The target is a 4-fold beta flower domain-containing protein from Chloroflexota, or possibly one domain of it.

Target sequence: MRGVYDRKGEQFAYLQGDKLFTIEGEPTGYLRGEYIVDLQDNRVWRLVGDGLHSLDGSETIGYIGPETQLDYDY

The binder is an antibody Fv, numbered sequentially along each chain.

Starting design: VH: QVQLQESGPGLVKPSETLSLTCAVSGYSDLDKYSKGWIRQPPGKGLEWIGSIFYKGNTLYNPSLKSRVTISVDTSKNQFSLKLSSVTAADTAVYYCAGSEGDIYEFENWGQGTLVTVSS VL: QSVLTQPPSVSAAPGQKVTISCSGSSSNTPFDDVSWYQQLPGTAPKLLIYDNNKRPSGIPDRFSGSKSGTSATLGITGLQTGDEADYYCGTADNYFNAVFGGGTKLEIK

Here is the predicted structure of the unmutated complex.
């Protein structure tokens, strides 16, 4: 499980495998190659390394953090 | 108003663990404050060691990651650095620094403390 | 090599203007948000510029920042002898690790 964080390091989501969840545990999207997509497979963010960016590359959204244990949920 | 102060031994023997503490004052929600360690070998540039932020999440410089632990003690408003297996290459001024903003940005810095690794 | 490249030194006379450049490697950093730090001799670094062009409270407006593509510039006008320092750019790499440029020594002649 990897947390998804904004630029200030506050977690707003988590990634379990390729599936994205809100911190409440609701499915909200997927990691597909170099993109985060919504549940309808529309591209939302571009992934560069661990960094998440707007699709046009004009804004940094946040980052995907390091791997952690799967036994906790926020 | 946020102030940071490093403390710890200025002399460490090779192969031992470097251990420093940073006391934070003027800020009450230490958990949300991004807390970092940066070092500077004499006459050299700045090198980020690592940071700890919300809920104890950490990022470490990949070149140091196997030897670094950063931890926080919120009851004392302090965070610490442990760097294991030191060599003369770890001789540097060590700064603690922090930010309320972006985690890769350092708004407030301690005065720095020289740590010498002496053979 | 370094994610960020700076010239090793620049020099200028009191009252003049100087620019200090910082180049990011596009393969290693998004180069979206650049900060600048001043380190006066024998002191800790101090944040001068964040988010490319913003000044913290207390930093005079003769310090300015700009960014275009993978190149950032710190501008200093009305140079004073007290500006003699090392200047570092900083940003995040592709993994959100903080990275610093190698530093630029400003000499005031």
């Amino acid at each position: 499980m990897r947390g998804v964080y904004d630029r200030k390091g506050e977690q707003f989501a988590y990634l379990q495998g390729d599936k994205l969840f809100t911190i409440e545990g609701e499915p909200t999207g997927y990691l597909r190659g170099e993109y985060i997509v919504d549940l309808q497979d529309n591209r939302v963010w571009r992934l560069v390394g661990d960094g998440l960016h707007s699709l046009d590359g004009s804004e940094t959204i946040g980052y995907i953090g390091p791997e952690t244990q799967l036994d906790y949920d926020y | 108003q946020v102030q940071l102060q490093e403390s710890g031994p200025g002399l460490v023997k090779p192969s031992e663990t470097l251990s420093l503490t940073c006391a934070v004052s003027g800020y009450s929600d230490l958990d949300k404050y991004s807390k970092g360690w940066i070092r500077q070998p004499p006459g050299k540039g700045l090198e980020w060691i690592g940071s700890i932020f919300y809920k104890g999440n950490t990022l470490y410089n990949p070149s140091l990651k196997s030897r670094v632990t950063i931890s926080v003690d919120t009851s004392k408003n302090q965070f610490s650095l442990k760097l294991s297996s030191v060599t003369a290459a770890d001789t540097a001024v060590y700064y603690c620094a922090g930010s309320e903003g972006d985690i890769y940005e350092f708004e407030n810095w301690g005065q720095g403390t020289l740590v010498t690794v002496s053979s | 090599q370094s994610v960020l490249t700076q010239p090793p030194s620049v020099s200028a006379a009191p009252g003049q203007k100087v620019t200090i450049s910082c180049s990011g490697s596009s393969s290693n950093t998004p180069f979206d948000d650049v900060s600048w730090y001043q380190q006066l001799p024998g002191t800790a670094p101090k944040l001068l510029i964040y988010d490319n062009n913003k000044r913290p409270s207390g930093i005079p407006d003769r310090f300015s920042g700009s960014k275009s593509g993978t190149s950032a510039t710190l501008g200093i006008t009305g140079l004073q002898t007290g500006d003699e320092a090392d200047y570092y750019c900083g940003t995040a790499d592709n993994y959100f690790n903080a990275v610093f440029g190698g530093g630029t020594k400003l000499e005031i002649k």

The site spans the target's strand residues Y5, V48, G51, H53, G62 and Y63, nearby loops including R7 to Q11 and G57 to T60, and helical D73. All structures and outcomes here come from computation rather than experiment. Each step is made on, and compared with, the best design so far.

Q: Heavy-chain G101 grazes target R7 and K8. Heavy-chain I103 shares a backbone hydrogen bond with R7 and packs against K8 and Y63. Would heavy-chain G101->F/I103->F likely compromise the binder's hold?

A: Yes, the predicted hold weakens, and no reliable pose emerges. Two new rings may crowd the CDR-H3 approach to R7, though either mutation could be responsible. Both are dropped.

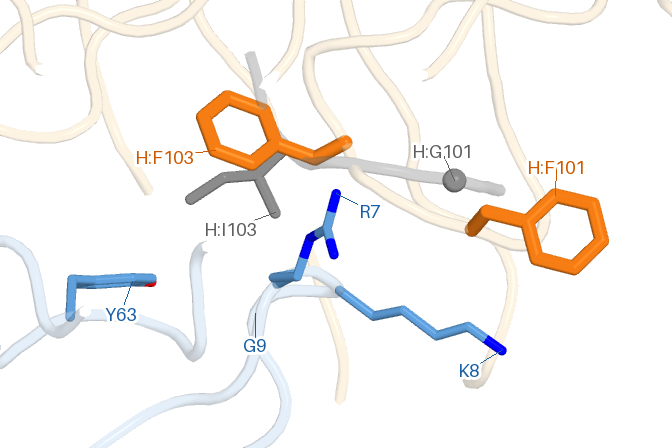
Heavy-chain G101->F/I103->F near target R7, K8 and Y63, with old side chains gray, new ones orange and target residues blue. In every panel, a dashed line is a polar contact in that particular model; some don't hold up in repeat predictions, and the text doesn't count them.

Q: Heavy-chain F53 rests on target G9 and Y63, and light-chain F96 on R7, T60, G62 and Y63. Is heavy-chain F53->N/light-chain F96->Y expected to keep, gain or lose binding?

A: It is likely to lose binding and is discarded. The model cannot place it confidently. Both mutations add polar groups around Y63, where burying them may be costly.

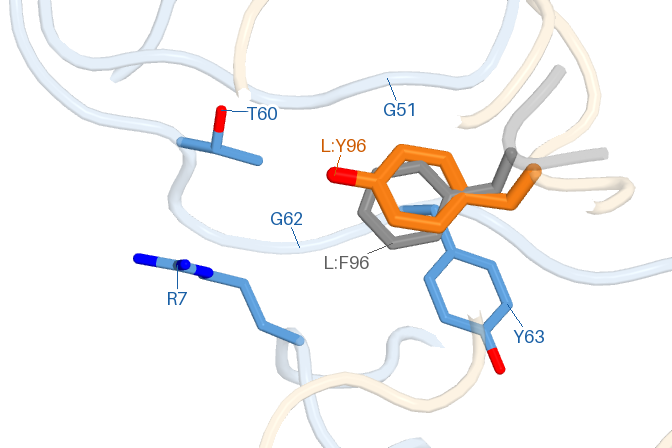
Light-chain F96->Y near target R7, T60, G62 and Y63.

Q: Light-chain P30 lies against target H53, and light-chain Y95 against G49 and D50. How does light-chain P30->A/Y95->N affect the bound state?

A: Its predicted stability is about the same, so the starting design stays. Both smaller residues only brush their former partners, while heavy-chain Y54 picks up target E10. The lost packing seems dispensable or compensated.

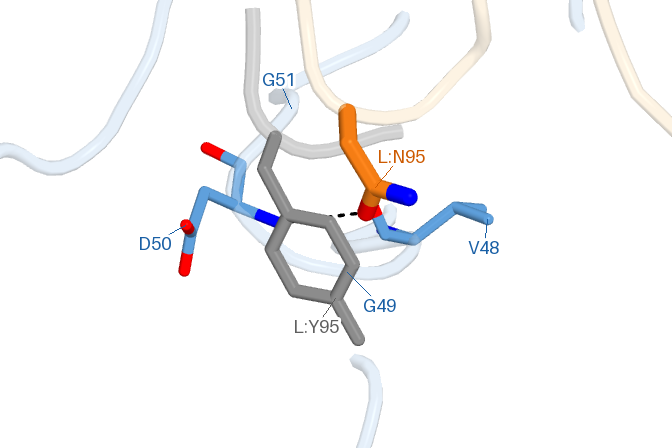
Light-chain Y95->N near target V48, G49 and D50.

Q: Heavy-chain I103 contacts target R7, K8 and Y63, while light-chain D51 scarcely reaches R7. Would heavy-chain I103->Y/light-chain D51->W loosen the hold?

A: Probably so, and the pair is rejected. No dependable pose is found. This second setback with a ring at heavy-chain 103 suggests limited room, although the tryptophan could also interfere.

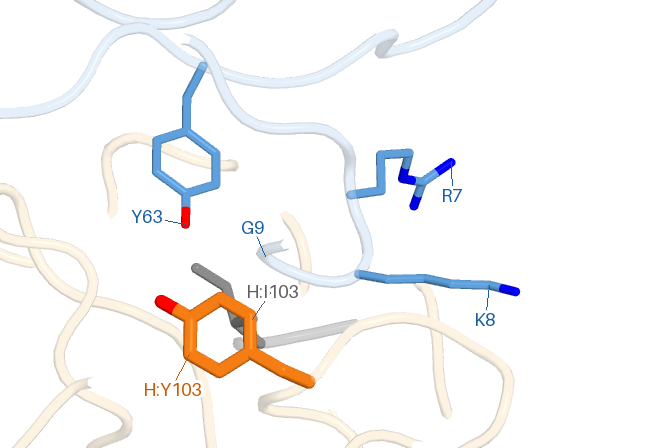
Heavy-chain I103->Y near target R7, K8 and Y63.

Q: Heavy-chain N57 packs against and hydrogen-bonds to target Y5, and light-chain F96 covers the patch from R7 to Y63. Should heavy-chain N57->D/light-chain F96->N keep, gain or lose binding?

A: A loss is predicted, with no trustworthy pose, and neither mutation stays. Aspartate lacks asparagine's side-chain hydrogen-bond donor, and replacing phenylalanine removes a broad nonpolar surface. Either might explain it.

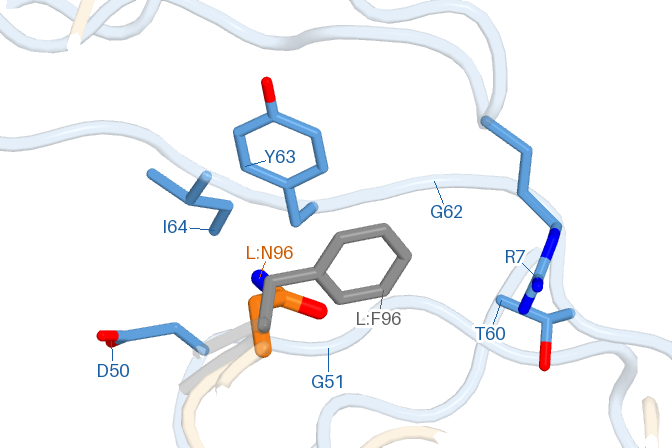
Light-chain F96->N near target R7, T60, G62 and Y63.

Q: Heavy-chain N57 hydrogen-bonds to target Y5, and light-chain D32 to H53 and T60. What does heavy-chain N57->I/light-chain D32->F do to the bound state?

A: It is predicted to be destabilised, so the starting design remains. The pose is uncertain, plausibly because neither new side chain can supply the old hydrogen bonds.

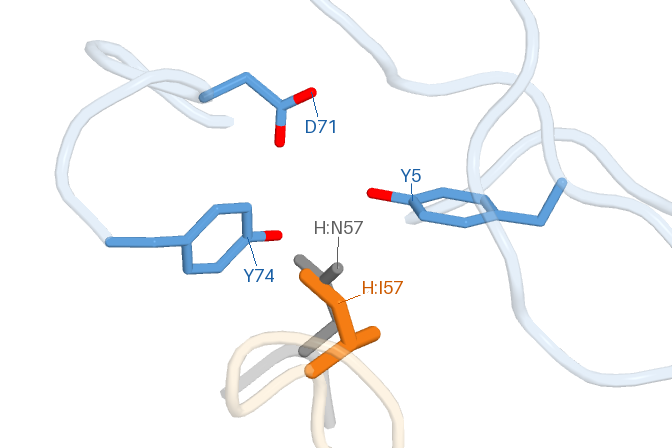
Heavy-chain N57->I near target Y5, D71 and Y74.

Q: Heavy-chain F53 and L59 both lean on target Y63, with F53 also on G9. Is heavy-chain F53->L/L59->F likely to compromise the hold?

A: No, it would probably tighten, and this becomes the best design so far. The pose shifts: L53 touches target Y63, F59 touches D50 and Y63, and heavy-chain N57 gains packing on Y63 and P66. Heavy-chain D102 loses its salt bridge to R7. Redistributing nonpolar bulk may seat CDR-H2 better.

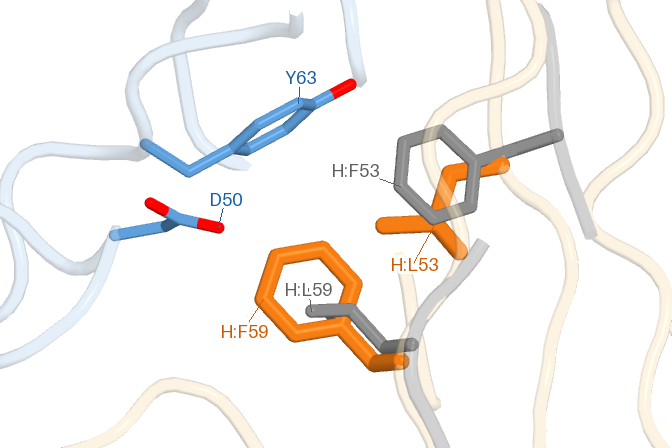
Heavy-chain F53->L/L59->F near target D50 and Y63, with the old binder laid onto the new pose.

Q: Light-chain P30 now sits against target S58 and E59, and light-chain D33 hardly touches R7. Will light-chain P30->V/D33->R keep, gain or lose binding?

A: A large gain is predicted, and both mutations carry forward. V30 packs against target H53, G57 and E59. R33 lies against R7 despite their like charges, and heavy-chain D102 regains its salt bridge to R7. Arginines can stack when acids are nearby, which may help, but neither mutation can be credited alone.

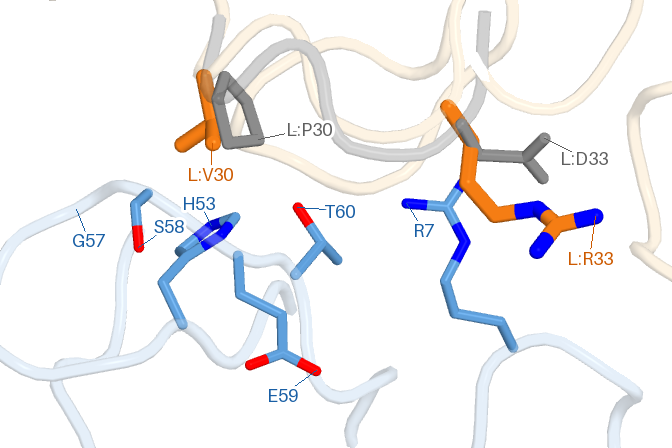
Light-chain P30->V/D33->R near target R7, H53, G57 and E59.

Q: Heavy-chain Y54 skims target Y5 and G9, while light-chain V30 contacts H53, G57 and E59. How does the bound state respond to heavy-chain Y54->H/light-chain V30->H?

A: It is destabilised in the model, and the pair is dropped. H54 packs on target G9, while H30 contacts G57 and S58 in place of H53 and E59. Light-chain F96 loses its packing on R7. A rigid ring may fit poorly at light-chain 30.

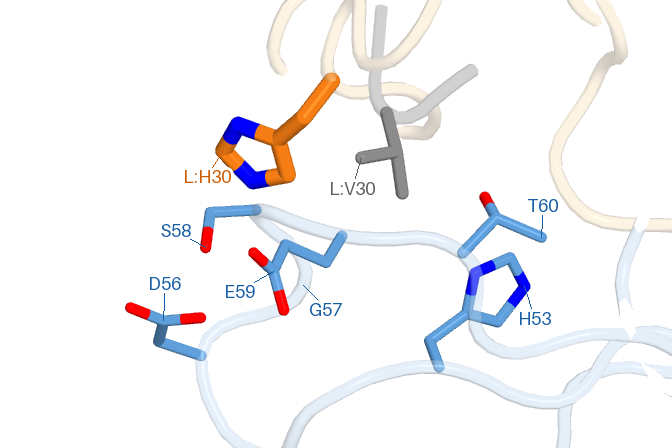
Light-chain V30->H near target H53, G57, S58 and E59.

Q: Heavy-chain F59 touches target Y63, and light-chain V30 touches H53, G57 and E59. Light-chain N94 packs on V48 and makes a backbone hydrogen bond to H53. Would heavy-chain F59->L/light-chain V30->P/light-chain N94->Y weaken the hold?

A: Unlikely; the predicted hold tightens, giving a new best design so far. L59 keeps target Y63, and P30 makes only light contact. Y94 retains asparagine's interactions, adds packing on H53 and hydrogen-bonds to the G57 backbone. Heavy-chain N57 also bonds to the G9 backbone. Tyrosine's reach is a plausible contributor, though it is not tested alone.

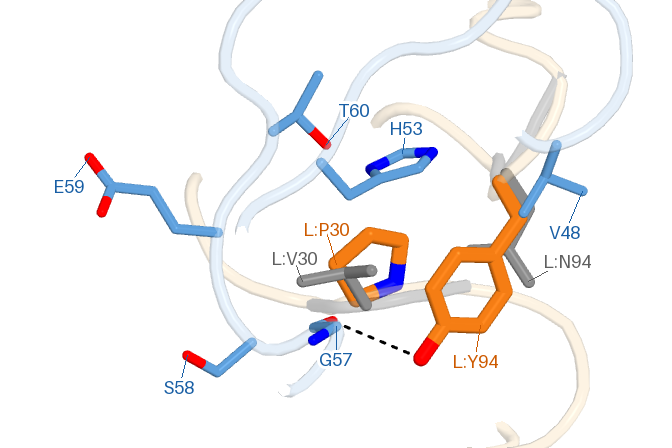
Light-chain V30->P/N94->Y near target V48, H53 and G57.

Q: Heavy-chain Y54 just reaches target Y5 and Q11, and light-chain P30 brushes H53 and G57 to T60. Is heavy-chain Y54->Q/light-chain P30->I expected to keep, gain or lose binding?

A: A large loss is expected, so it is rejected. Q54 packs on target E10 and I30 on H53, while heavy-chain N57 loses its bond to G9. Isoleucine may crowd light-chain Y94, but the contacts do not explain so large a drop.

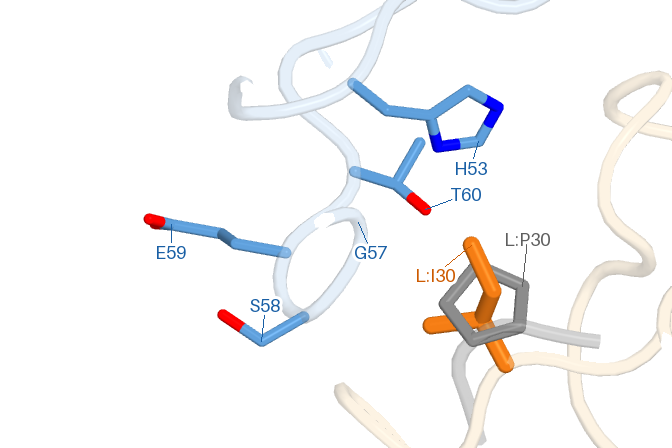
Light-chain P30->I near target H53 and G57 to T60.

Q: Light-chain P30 only skims target H53 and the G57 loop, and light-chain A92 skims R7. How would you characterise the impact of light-chain P30->K/A92->D on the bound state?

A: Predicted stability is essentially unaltered, and neither mutation is kept. K30 hydrogen-bonds to target H53 and T60 and packs along the loop. D92 forms a salt bridge with R7, but light-chain D32 loses its own, so the exchange may cancel out.

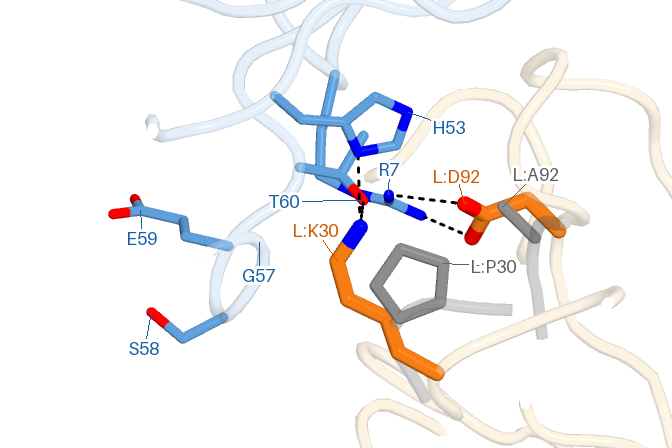
Light-chain P30->K/A92->D near target R7, H53 and T60.

Q: Heavy-chain Y54 grazes target Y5 and Q11, and heavy-chain K55 hydrogen-bonds to the D73 backbone. Would heavy-chain Y54->F/K55->N compromise the hold?

A: Unlikely; it probably stays the same, and the best design so far stands. F54 packs on target G9 and E10. N55 packs on Y5 and bonds to Y63 and the G9 backbone, while heavy-chain N57 loses its G9 bond. One asparagine apparently takes over from another.

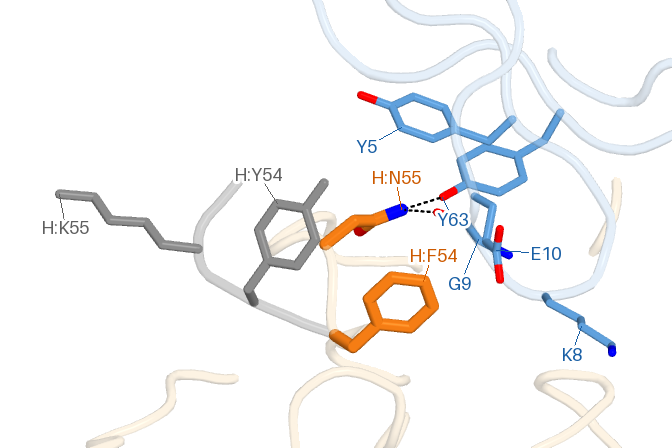
Heavy-chain Y54->F/K55->N near target Y5, G9, E10 and Y63, with the old binder laid onto the new pose.

Q: Heavy-chain S34 has no lasting target contact, and heavy-chain K55 reaches target D73. Does heavy-chain S34->N/K55->N stand to keep, gain or lose binding?

A: It is likely to keep it, and is not adopted. N34 bonds to the target K8 backbone, and N55 again takes G9 from heavy-chain N57. The extra bond may only repay the cost of displacing water.

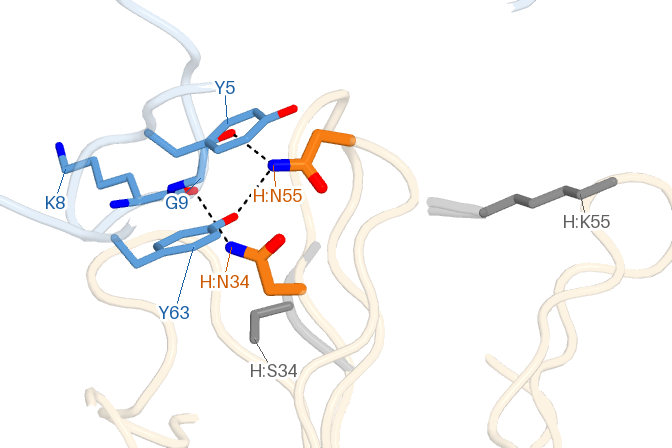
Heavy-chain S34->N/K55->N near target Y5, K8, G9 and Y63, with the old binder laid onto the new pose.

Q: Heavy-chain K55 bonds to target D73, while heavy-chain Y104 and light-chain F31 make no persistent target contact. What becomes of the bound state with heavy-chain K55->N/heavy-chain Y104->F/light-chain F31->L?

A: It is about as stable in the model, so nothing carries forward. F104 and L31 still lack steady contacts, and N55 repeats its bonds to target G9 and Y63. This again suggests an even trade.

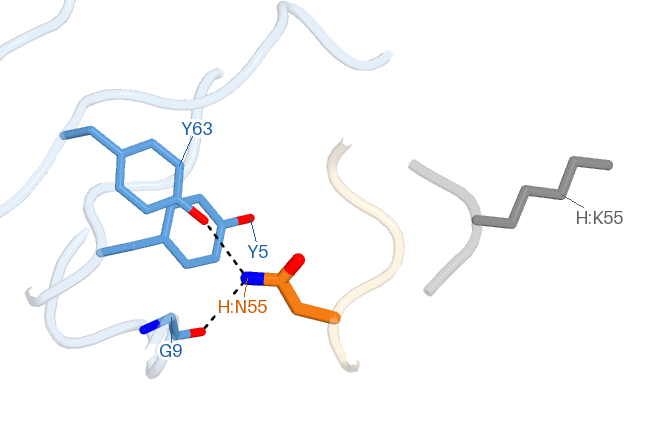
Heavy-chain K55->N near target Y5, G9 and Y63, with the old binder laid onto the new pose.

Q: Heavy-chain Y54 barely meets target Y5 and Q11, and light-chain R33 lies against R7. Would heavy-chain Y54->D/light-chain R33->E loosen the hold?

A: Probably not; the predicted hold is similar, and the pair is set aside. D54 has no steady contact. E33 forms a salt bridge with target R7, but heavy-chain I103 and light-chain F96 stop packing on that arginine, and light-chain Y94 loses its G57 bond. These losses may offset the favourable charge.

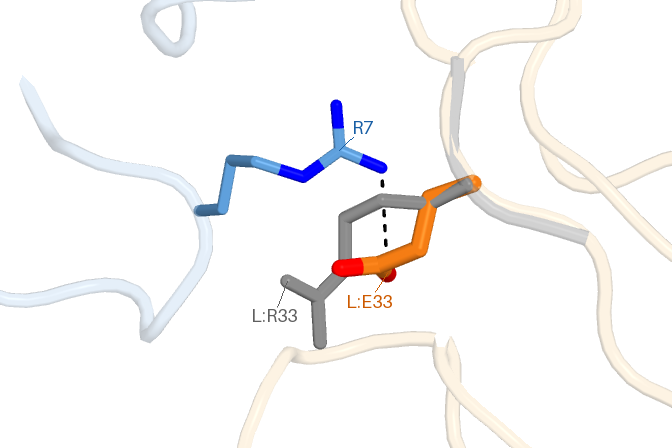
Light-chain R33->E near target R7.

Q: Heavy-chain I103 and light-chain F96 both pack on target R7 and Y63. I103 also bonds to the R7 backbone, and F96 touches T60. Should heavy-chain I103->V/light-chain F96->L keep, gain or lose binding?

A: It is expected to keep it, leaving the best design so far in place. V103 only brushes target R7 and Y63, and L96 packs on G51 and Y63. Smaller nonpolar residues seem tolerated, perhaps helped by new CDR-H2 packing on Y5 and G9.

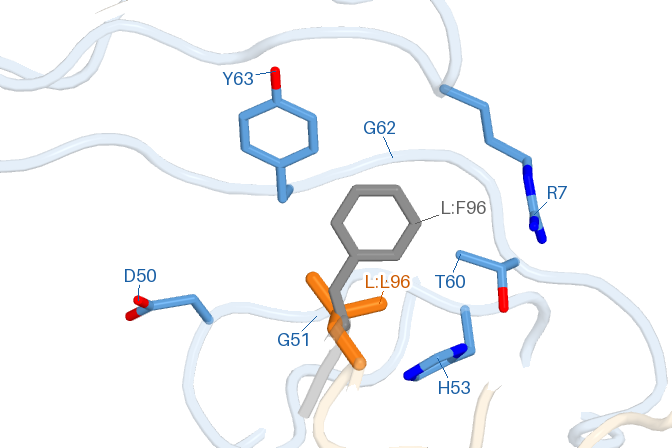
Light-chain F96->L near target R7, G51, T60 and Y63.

Q: Heavy-chain L59 rests on target Y63, and light-chain P30 lightly touches H53 and the G57 loop. How does heavy-chain L59->F/light-chain P30->F affect the bound state?

A: It is strongly destabilised in the model, and both mutations are dropped. F59 packs on target D50 and Y63, and F30 on H53 and G57, while heavy-chain N57 loses its Y5 packing and G9 bond. Since F59 appears in earlier improved designs, the ring at light-chain 30 is the likelier cause.

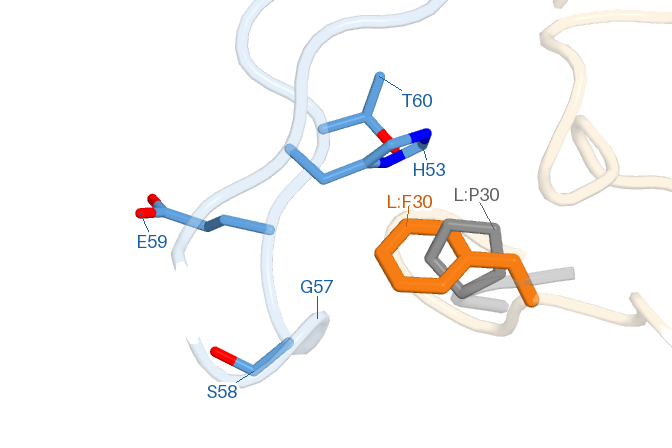
Light-chain P30->F near target H53 and G57 to T60.

The best design overall carries heavy-chain F53->L and light-chain D33->R/N94->Y. It has a confidently modelled interface and is predicted to bind far better than the starting design.

Final design: VH: QVQLQESGPGLVKPSETLSLTCAVSGYSDLDKYSKGWIRQPPGKGLEWIGSILYKGNTLYNPSLKSRVTISVDTSKNQFSLKLSSVTAADTAVYYCAGSEGDIYEFENWGQGTLVTVSS VL: QSVLTQPPSVSAAPGQKVTISCSGSSSNTPFDRVSWYQQLPGTAPKLLIYDNNKRPSGIPDRFSGSKSGTSATLGITGLQTGDEADYYCGTADYYFNAVFGGGTKLEIK

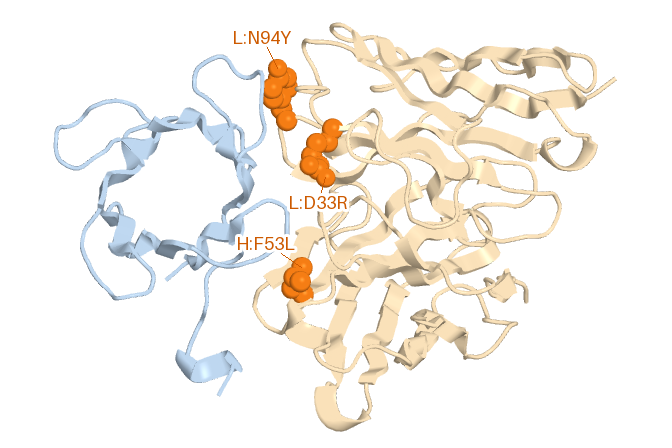
The whole final complex, with the target pale blue, the binder pale orange and side chains that differ from the start as orange spheres.

The predictions favor an interface centred on target R7 and Y63, although every step combines mutations, so preferences at single positions are inferences. R7 takes salt bridges from heavy-chain D102 and light-chain D32, and a backbone hydrogen bond from heavy-chain I103. Light-chain 33 packs beside it as either arginine or glutamate. Around Y63 and G9, the models favor nonpolar side chains: leucine at heavy-chain 53 and 59, isoleucine or valine at heavy-chain 103, and phenylalanine or leucine at light-chain 96. Asparagine at heavy-chain 57 supplies hydrogen bonds to both target residues, and tyrosine at light-chain 94 spans target V48, H53 and G57.

The predictions argue against rings at heavy-chain 103, polar groups at heavy-chain 53 or light-chain 96, and giving up heavy-chain N57. At light-chain 30, small residues or flexible lysine appear acceptable, whereas histidine, isoleucine and phenylalanine occur only in designs predicted to bind less well. Added hydrogen bonds and salt bridges bring little computed benefit when they displace existing contacts.